Scientist: The target is a metal-binding protein from Methanosphaera, possibly just one domain of it: MSNIEYEVKRQRKTLTTKEFYDRFSNFEVVQGYCRGCSRYNTNYSCSPLDIDIQNYIESYDYIDIVITQLFFNKEDYQAIYSPDELNDILNNTFFIEKKKTVDILLDEEKKYVKSECITGPCNYCRSDCKKEYDECIHPEIRRYSLASLGIDSAKILKDLFNIDLILIEGKLPKYLNNVSSILYSK

The starting design is a 64-residue minibinder: MTEEERRKFIRALARLMPNFGISLGFDPNYGSESRLEKFSDEELIELLKNLAEKFGKSPEDFLR

The two are predicted to dock like this:
Amino acid sequence: MSNIEYEVKRQRKTLTTKEFYDRFSNFEVVQGYCRGCSRYNTNYSCSPLDIDIQNYIESYDYIDIVITQLFFNKEDYQAIYSPDELNDILNNTFFIEKKKTVDILLDEEKKYVKSECITGPCNYCRSDCKKEYDECIHPEIRRYSLASLGIDSAKILKDLFNIDLILIEGKLPKYLNNVSSILYSK
Amino acid sequence: MTEEERRKFIRALARLMPNFGISLGFDPNYGSESRLEKFSDEELIELLKNLAEKFGKSPEDFLR
């Protein structure tokens, strides 16, 4: 099952953080999505955040948005899979390529005087770090997700890249998408 | 809404949210019914509307 072949396409676009926030912030809708996650309100990288989100984002000058798309072969996306089979496929395809993109962006942080990737929820201490600590004790490691910052990633895909989401109804969709980004100045 | 209607919304959301969550990196139990039970009726209605729209659908496409 782990031998599903796929093609990867990466795209990158740059916006100012002011334009990015103005266009793609939709905090209340996105927080509604986050409340469906088991990690909601369990750690300092997931919603609800205890920061001024607009100020955090706009304290950087630019954001690069990086889309990683995986395209699957017709015989593979026409097949029916169990939930466990789909999860195994995703772990061996989508999450591998997402990690490659995240590693590239984390390495790019070194290029800038001020930068921070938006790479997804933190797993450094424990998934429930709010149970252990009154504040994040490793702010230099912690990264946020776009969702925790109230950013509408589906709108990014549609408006910047003309990509529609596809339902996975017991099938592998024709393509899957990851949205990652890096905030930076200079 | 009635209890029967509320069950339909929760079932619809539990079907949609794992698909949506994959793109956002949420854990495999995203959108579980136990978590959705904590939402008010108004929150469930709004959530299904917003999620269905992201897939180019309406809430009615998922309510059975």

Where do they meet?

Colleague: The binder's first and third helices and the loops between them cover a site that includes the target's Val29 to Ser38, Leu90, Asp152, Ala154 and Leu165 to Ile168. All structures and effects here come from prediction, so real binding may differ.

Scientist: The binder's Asn50, in helix 3, rests on the target's Val29. What happens to predicted binding if we go with N50D?

Colleague: It improves. Asp50 keeps that contact and adds a hydrogen bond to the target's Tyr33, which probably outweighs repulsion from the target's nearby Asp152. N50D joins the parent sequence, the best design so far and the basis for each new variant.

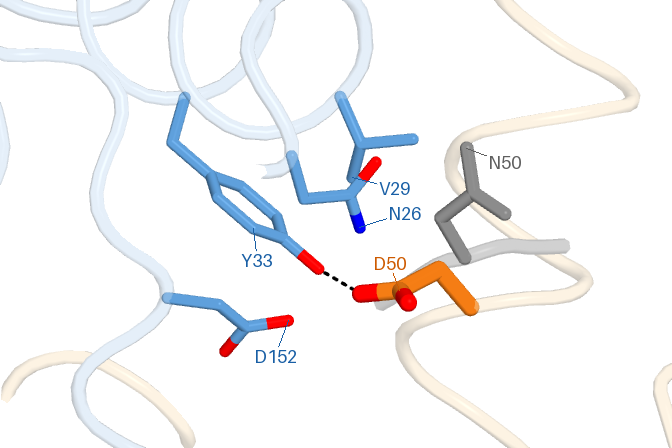
N50D near the target's Val29, Tyr33 and Asp152, with the old side chain gray, the new one orange and target residues blue. The close-ups each come from a single predicted structure, whose polar contacts are dashed; the description keeps to bonds found in a majority of the models.

Scientist: Ser32, in a binder loop, has no lasting target contact. Could S32Y give a tighter hold?

Colleague: No, the predicted hold is looser. The ring reaches the target's Gly36, but the binder's Tyr30 loses its hydrogen bond to the backbone of target Tyr33. The added bulk may disturb the loop.

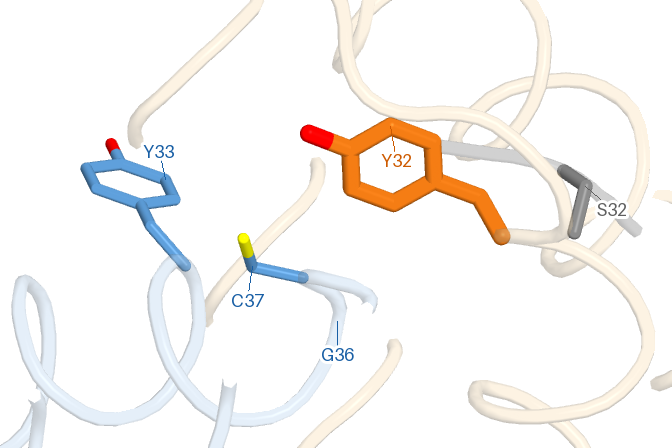
S32Y beside the target's Tyr33, Gly36 and Cys37.

Scientist: Leu47, in the binder's third helix, lies against the target's Gly32 and Tyr33. With L47R, would the complex be more or less stable?

Colleague: Less stable, by prediction. Arginine keeps both contacts and hydrogen-bonds to the backbone of target Val29, but a long, charged side chain probably suits this shallow patch less well than leucine.

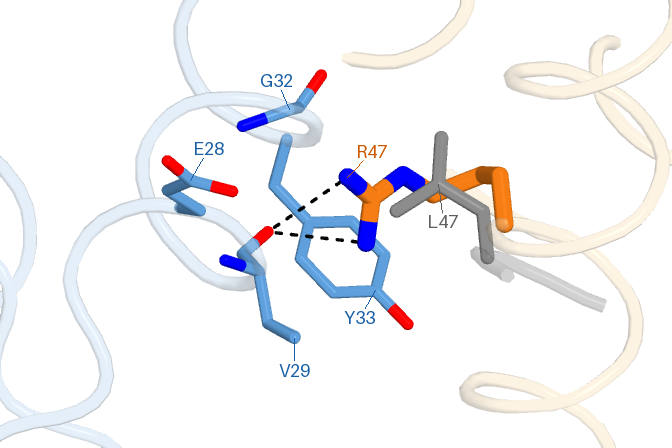
L47R with the target's Val29, Gly32 and Tyr33.

Scientist: Briefly: L47S, at that same leucine, and binding?

Colleague: It is predicted to impair it greatly. Serine loses the target's Gly32 and only grazes Tyr33, so it is presumably too small and polar to cover them.

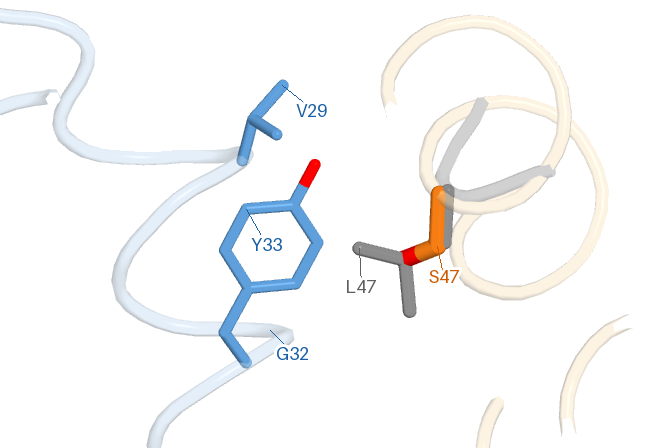
L47S facing the target's Val29, Gly32 and Tyr33.

Scientist: Near the binder's end, Phe62 touches the target's Leu167. What does F62L do to binding?

Colleague: The prediction is roughly unchanged. Leucine makes only faint contact with Leu167, suggesting that the ring contributes little there. The parent sequence keeps Phe62.

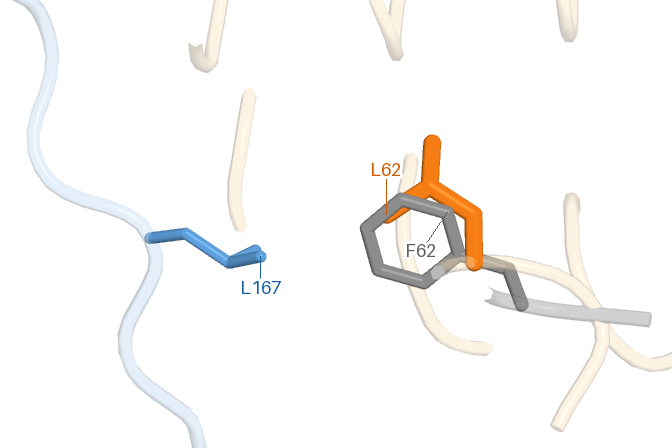
F62L next to the target's Leu167.

Scientist: In binder helix 1, Asn19 touches the target's Leu167 and Ile168, bonding to the latter's backbone. Ser23 touches target Leu165 and hydrogen-bonds with Ile166 and Asn177. Could N19I with S23R tighten the hold?

Colleague: Yes, a tighter hold is predicted. Ile19 lies against the target's Leu167 and Glu169, while Arg23 hydrogen-bonds to the backbones of Ile166 and Ile168 and rests on Pro173. Arginine may take over the backbone bonding while isoleucine supplies a nonpolar surface, though neither can be credited alone. Both enter the parent sequence.

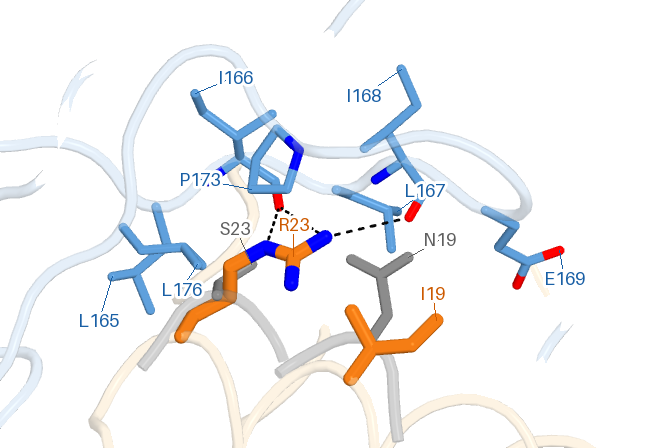
N19I and S23R along the target's Leu165 to Glu169 and Pro173.

Scientist: Met17, also in binder helix 1, touches the target's Tyr33. Would M17L plus R23Y, replacing that backbone-bonding arginine, make the complex more or less stable?

Colleague: Less stable in the prediction. Leu17 still meets Tyr33. Tyr23 lies on the target's Leu165 and Leu176 and keeps the Ile166 bond, but gives up Ile168 and Pro173. That may be the cost, although the Met17 change could contribute.

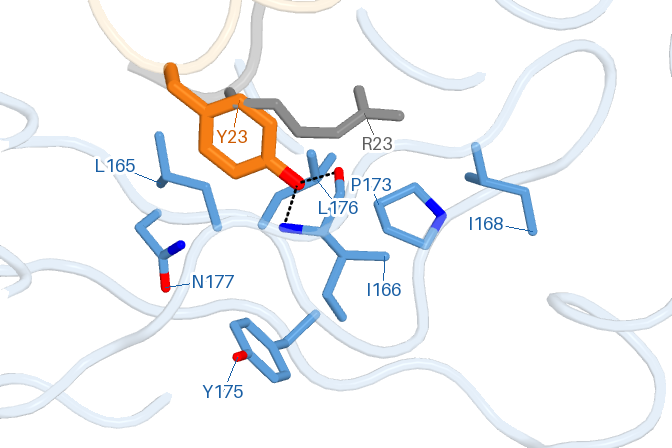
R23Y among the target's Leu165, Ile166, Ile168, Pro173 and Leu176.

Scientist: The binder's Ile22 rests on target Leu90, and its Leu51 on target Tyr33, with a backbone hydrogen bond as well. In short, I22L with L51F?

Colleague: Expected binding is much weaker. Leu22 still reaches Leu90, but Phe51 hardly meets Tyr33, and the binder's Met17 loses that tyrosine too. I suspect the larger ring fits poorly, but the pair doesn't isolate it.

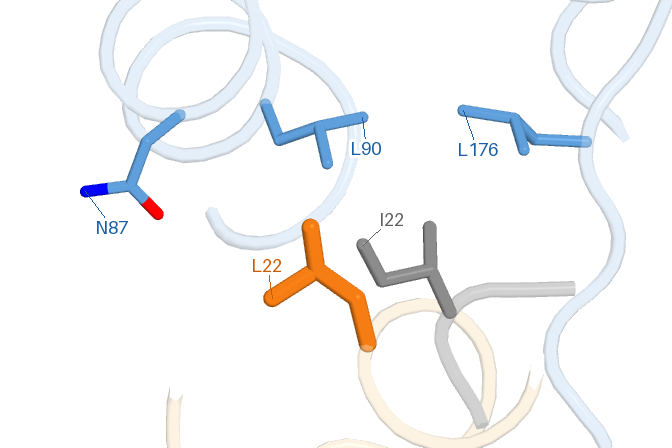
I22L near the target's Asn87, Leu90 and Leu176.

Scientist: Phe55, in binder helix 3, covers the target's Leu165, Ile166 and Leu167. What happens with F55E?

Colleague: Predicted binding gets far weaker. Glutamate touches Leu167 and bonds to its backbone, but leaves the other two. One hydrogen bond apparently cannot replace a ring spread over a hydrophobic stretch.

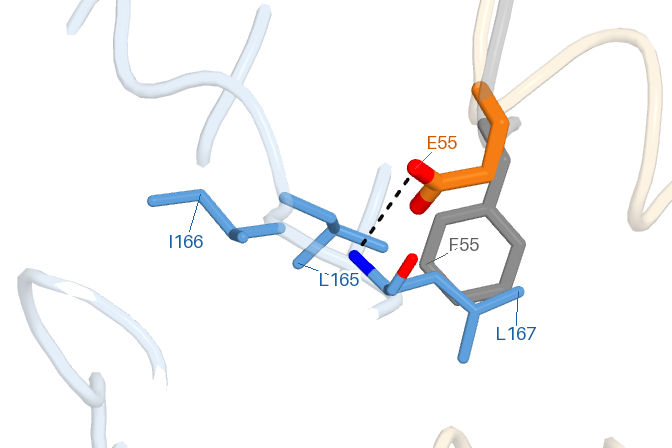
F55E against the target's Leu165, Ile166 and Leu167.

Scientist: Back to the binder's Leu47, over target Gly32 and Tyr33. Could L47F strengthen the hold?

Colleague: No, the modelled hold is much looser. Phenylalanine keeps both contacts and adds the target's Val29, yet the binder's Arg23 loses its bond to target Ile168, and its Gly25 loses one to target Lys98. The ring may nudge the binder out of position, so being hydrophobic seems insufficient here.

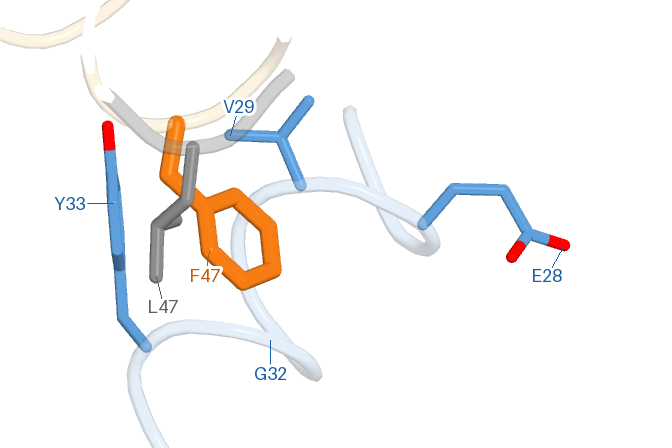
L47F over the target's Val29, Gly32 and Tyr33.

Scientist: The binder's Phe20 touches target Tyr33, Ala154 and Leu165, while its Phe55 covers Leu165 to Leu167. Is the complex more or less stable with F20M and F55D?

Colleague: It is computed to be less stable. Met20 only brushes the target, and Asp55 retains just Leu167. Both changes thin the hydrophobic packing, and their shares can't be separated.

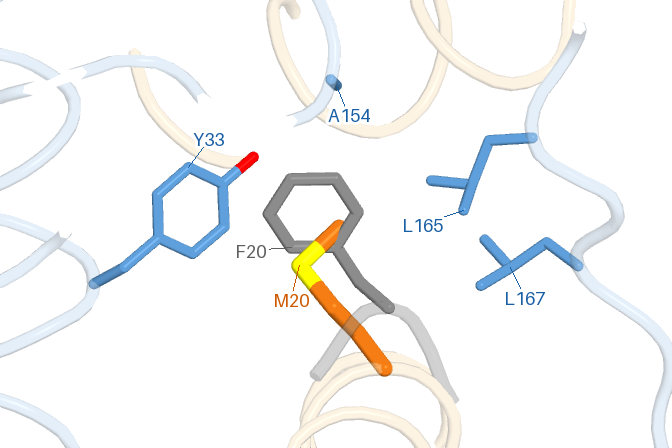
F20M with the target's Tyr33, Ala154, Leu165 and Leu167.

Scientist: Briefly: R23V with F62E, replacing the binder's arginine that bonds to target Ile166 and Ile168, and its ring on target Leu167?

Colleague: They impair predicted binding. Val23 touches the target's Leu165 but has no side-chain hydrogen-bond donor, and Glu62 scarcely reaches Leu167. Since F62L was tolerated, the lost arginine is the likelier cause, though the new charge could matter too.

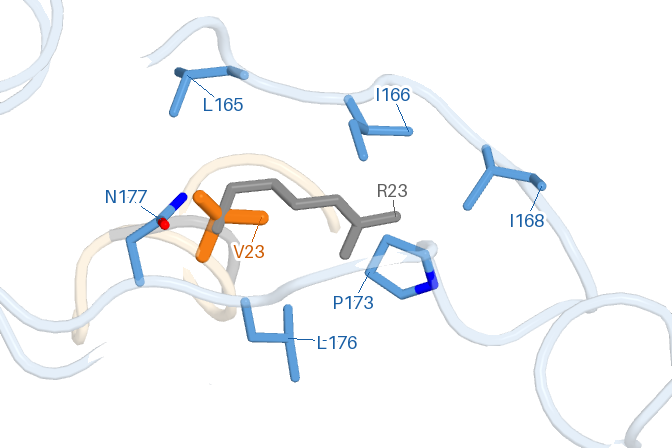
R23V near the target's Leu165, Ile166, Ile168 and Pro173.

Scientist: What happens if we go with L47G, removing the binder side chain on target Gly32 and Tyr33?

Colleague: Predicted binding falls sharply. Only a trace of contact with Tyr33 remains, and glycine may also loosen the helix. Taken with the other changes here, this suggests the patch favors leucine's size and shape.

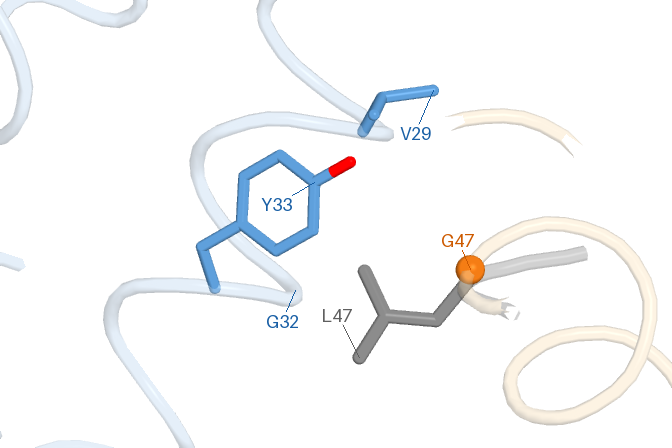
L47G opposite the target's Val29, Gly32 and Tyr33.

Scientist: The binder's Asp50 touches target Val29 and bonds to Tyr33, and its Phe55 lies on target Leu165 to Leu167. Could D50A with F55E give a tighter hold?

Colleague: No, the expected hold is far looser, and the binder cannot be placed reliably, so there are no new contacts to describe. F55E was already damaging alone, which leaves the part played by D50A uncertain.

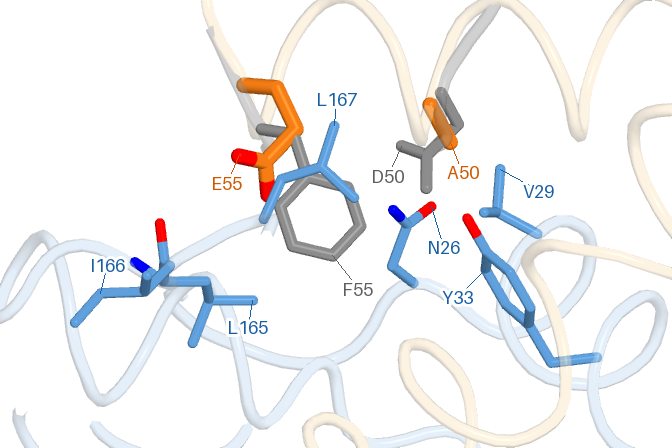
D50A and F55E, laid onto the parent sequence's pose, near the target's Val29, Tyr33 and Leu165 to Leu167.

Scientist: In binder helix 1, Leu16 just brushes target Leu167, and Phe20 meets target Tyr33, Ala154 and Leu165. More or less stable with L16H and F20L?

Colleague: Much less stable, as predicted, with no trustworthy binding position. Losing the ring that links those target residues is a plausible cause, but so is putting a polar histidine near Leu167.

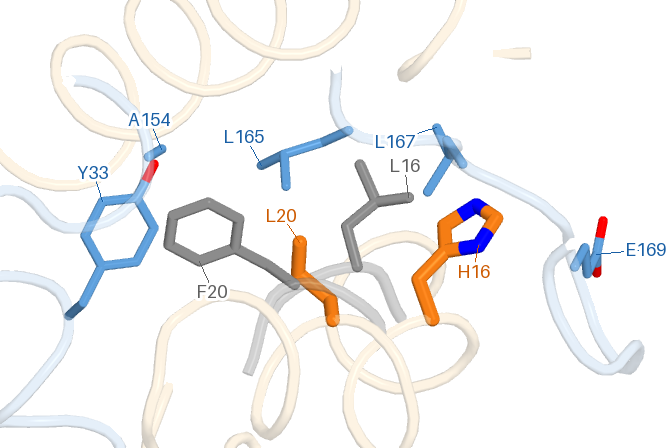
L16H and F20L with the target's Tyr33, Ala154, Leu165 and Leu167.

Scientist: Lys54, in binder helix 3, forms a salt bridge with the target's Asp152 and touches Ala154. Briefly: K54M and binding?

Colleague: It is predicted to impair it severely. Methionine keeps Ala154 and gains the target's Tyr33, but cannot form the salt bridge. The lysine's charge probably matters, and may also ease repulsion between binder Asp50 and target Asp152.

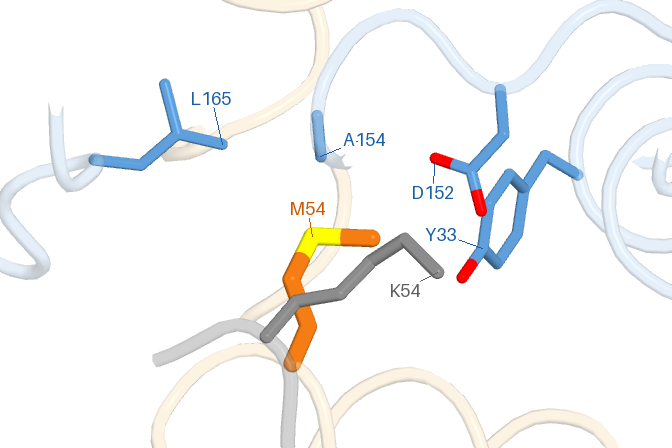
K54M among the target's Tyr33, Asp152 and Ala154.

Scientist: Ile22, in binder helix 1, sits against the target's Leu90. What happens to binding with I22Q?

Colleague: It is predicted to improve. Glutamine still touches Leu90 and adds a hydrogen bond to the target's Asn87, so it seems to suit a spot with both polar and nonpolar neighbors. The binder's Leu24 also trades its packing on target Ser153 and Leu165 for a backbone hydrogen bond to Asn178. I22Q goes into the parent sequence.

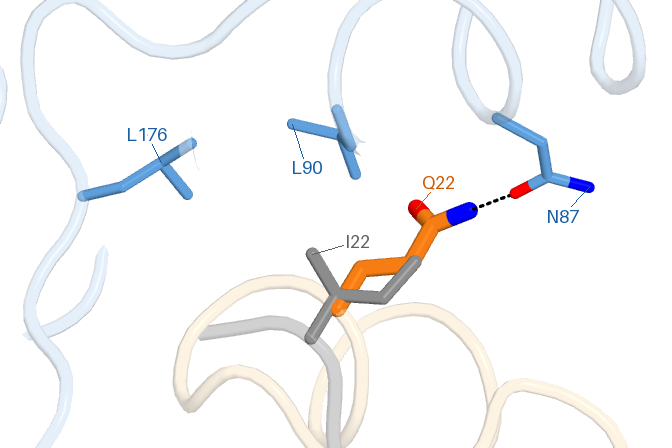
I22Q beside the target's Asn87, Leu90 and Leu176.

Scientist: Could K54A, at the binder lysine that pairs with target Asp152 and touches Ala154, tighten the hold?

Colleague: No, the predicted hold is much looser. Alanine makes no lasting contact, the binder shifts, and its Phe20 also loses target Ala154. As with methionine, the missing salt bridge is the likely reason.

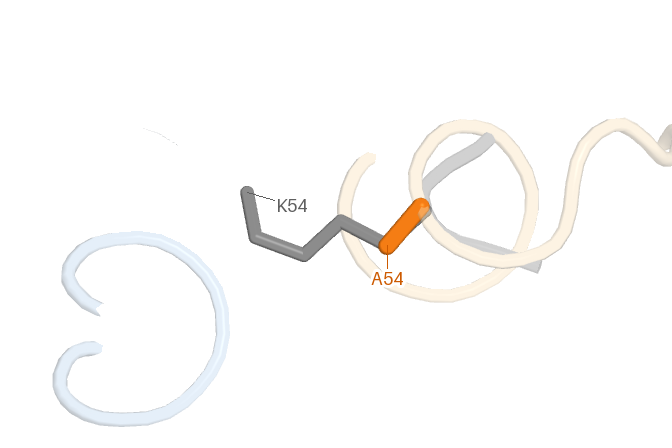
K54A, with the old binder laid onto the new pose and no target residue close enough to be drawn.

Scientist: Which design comes out best overall?

Colleague: The one carrying N19I, I22Q, S23R and N50D. Its interface is confidently modelled, and it is predicted to bind far better than the start: MTEEERRKFIRALARLMPIFGQRLGFDPNYGSESRLEKFSDEELIELLKDLAEKFGKSPEDFLR

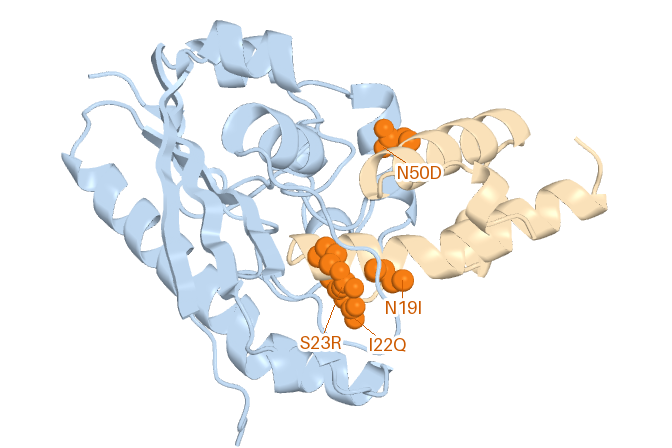
The final complex, with the target pale blue, the binder pale orange and the side chains that differ from the start as orange spheres.

Scientist: So what does this target want from a binder?

Colleague: The predictions favor well-fitted hydrophobic side chains: binder Leu47 over the target's Gly32 and Tyr33, and binder Phe55 across Leu165 to Leu167. The binder's Phe20 and Leu51, both against target Tyr33, also look worth keeping, though they were changed only in pairs.

Around these, the predictions favor polar groups with specific partners: binder Lys54 for target Asp152, Asp50 for Tyr33 and Gln22 for Asn87. They also favor the binder's Ile19 and Arg23 together along the target's Ile166 to Glu169 loop. Binder position 62 tolerates leucine.

They argue against shrinking, enlarging or charging the binder's Leu47, putting an acid at 55, removing the positive charge at 54, or adding a tyrosine at 32. An extra contact is no assurance of better predicted binding when it costs the fit elsewhere.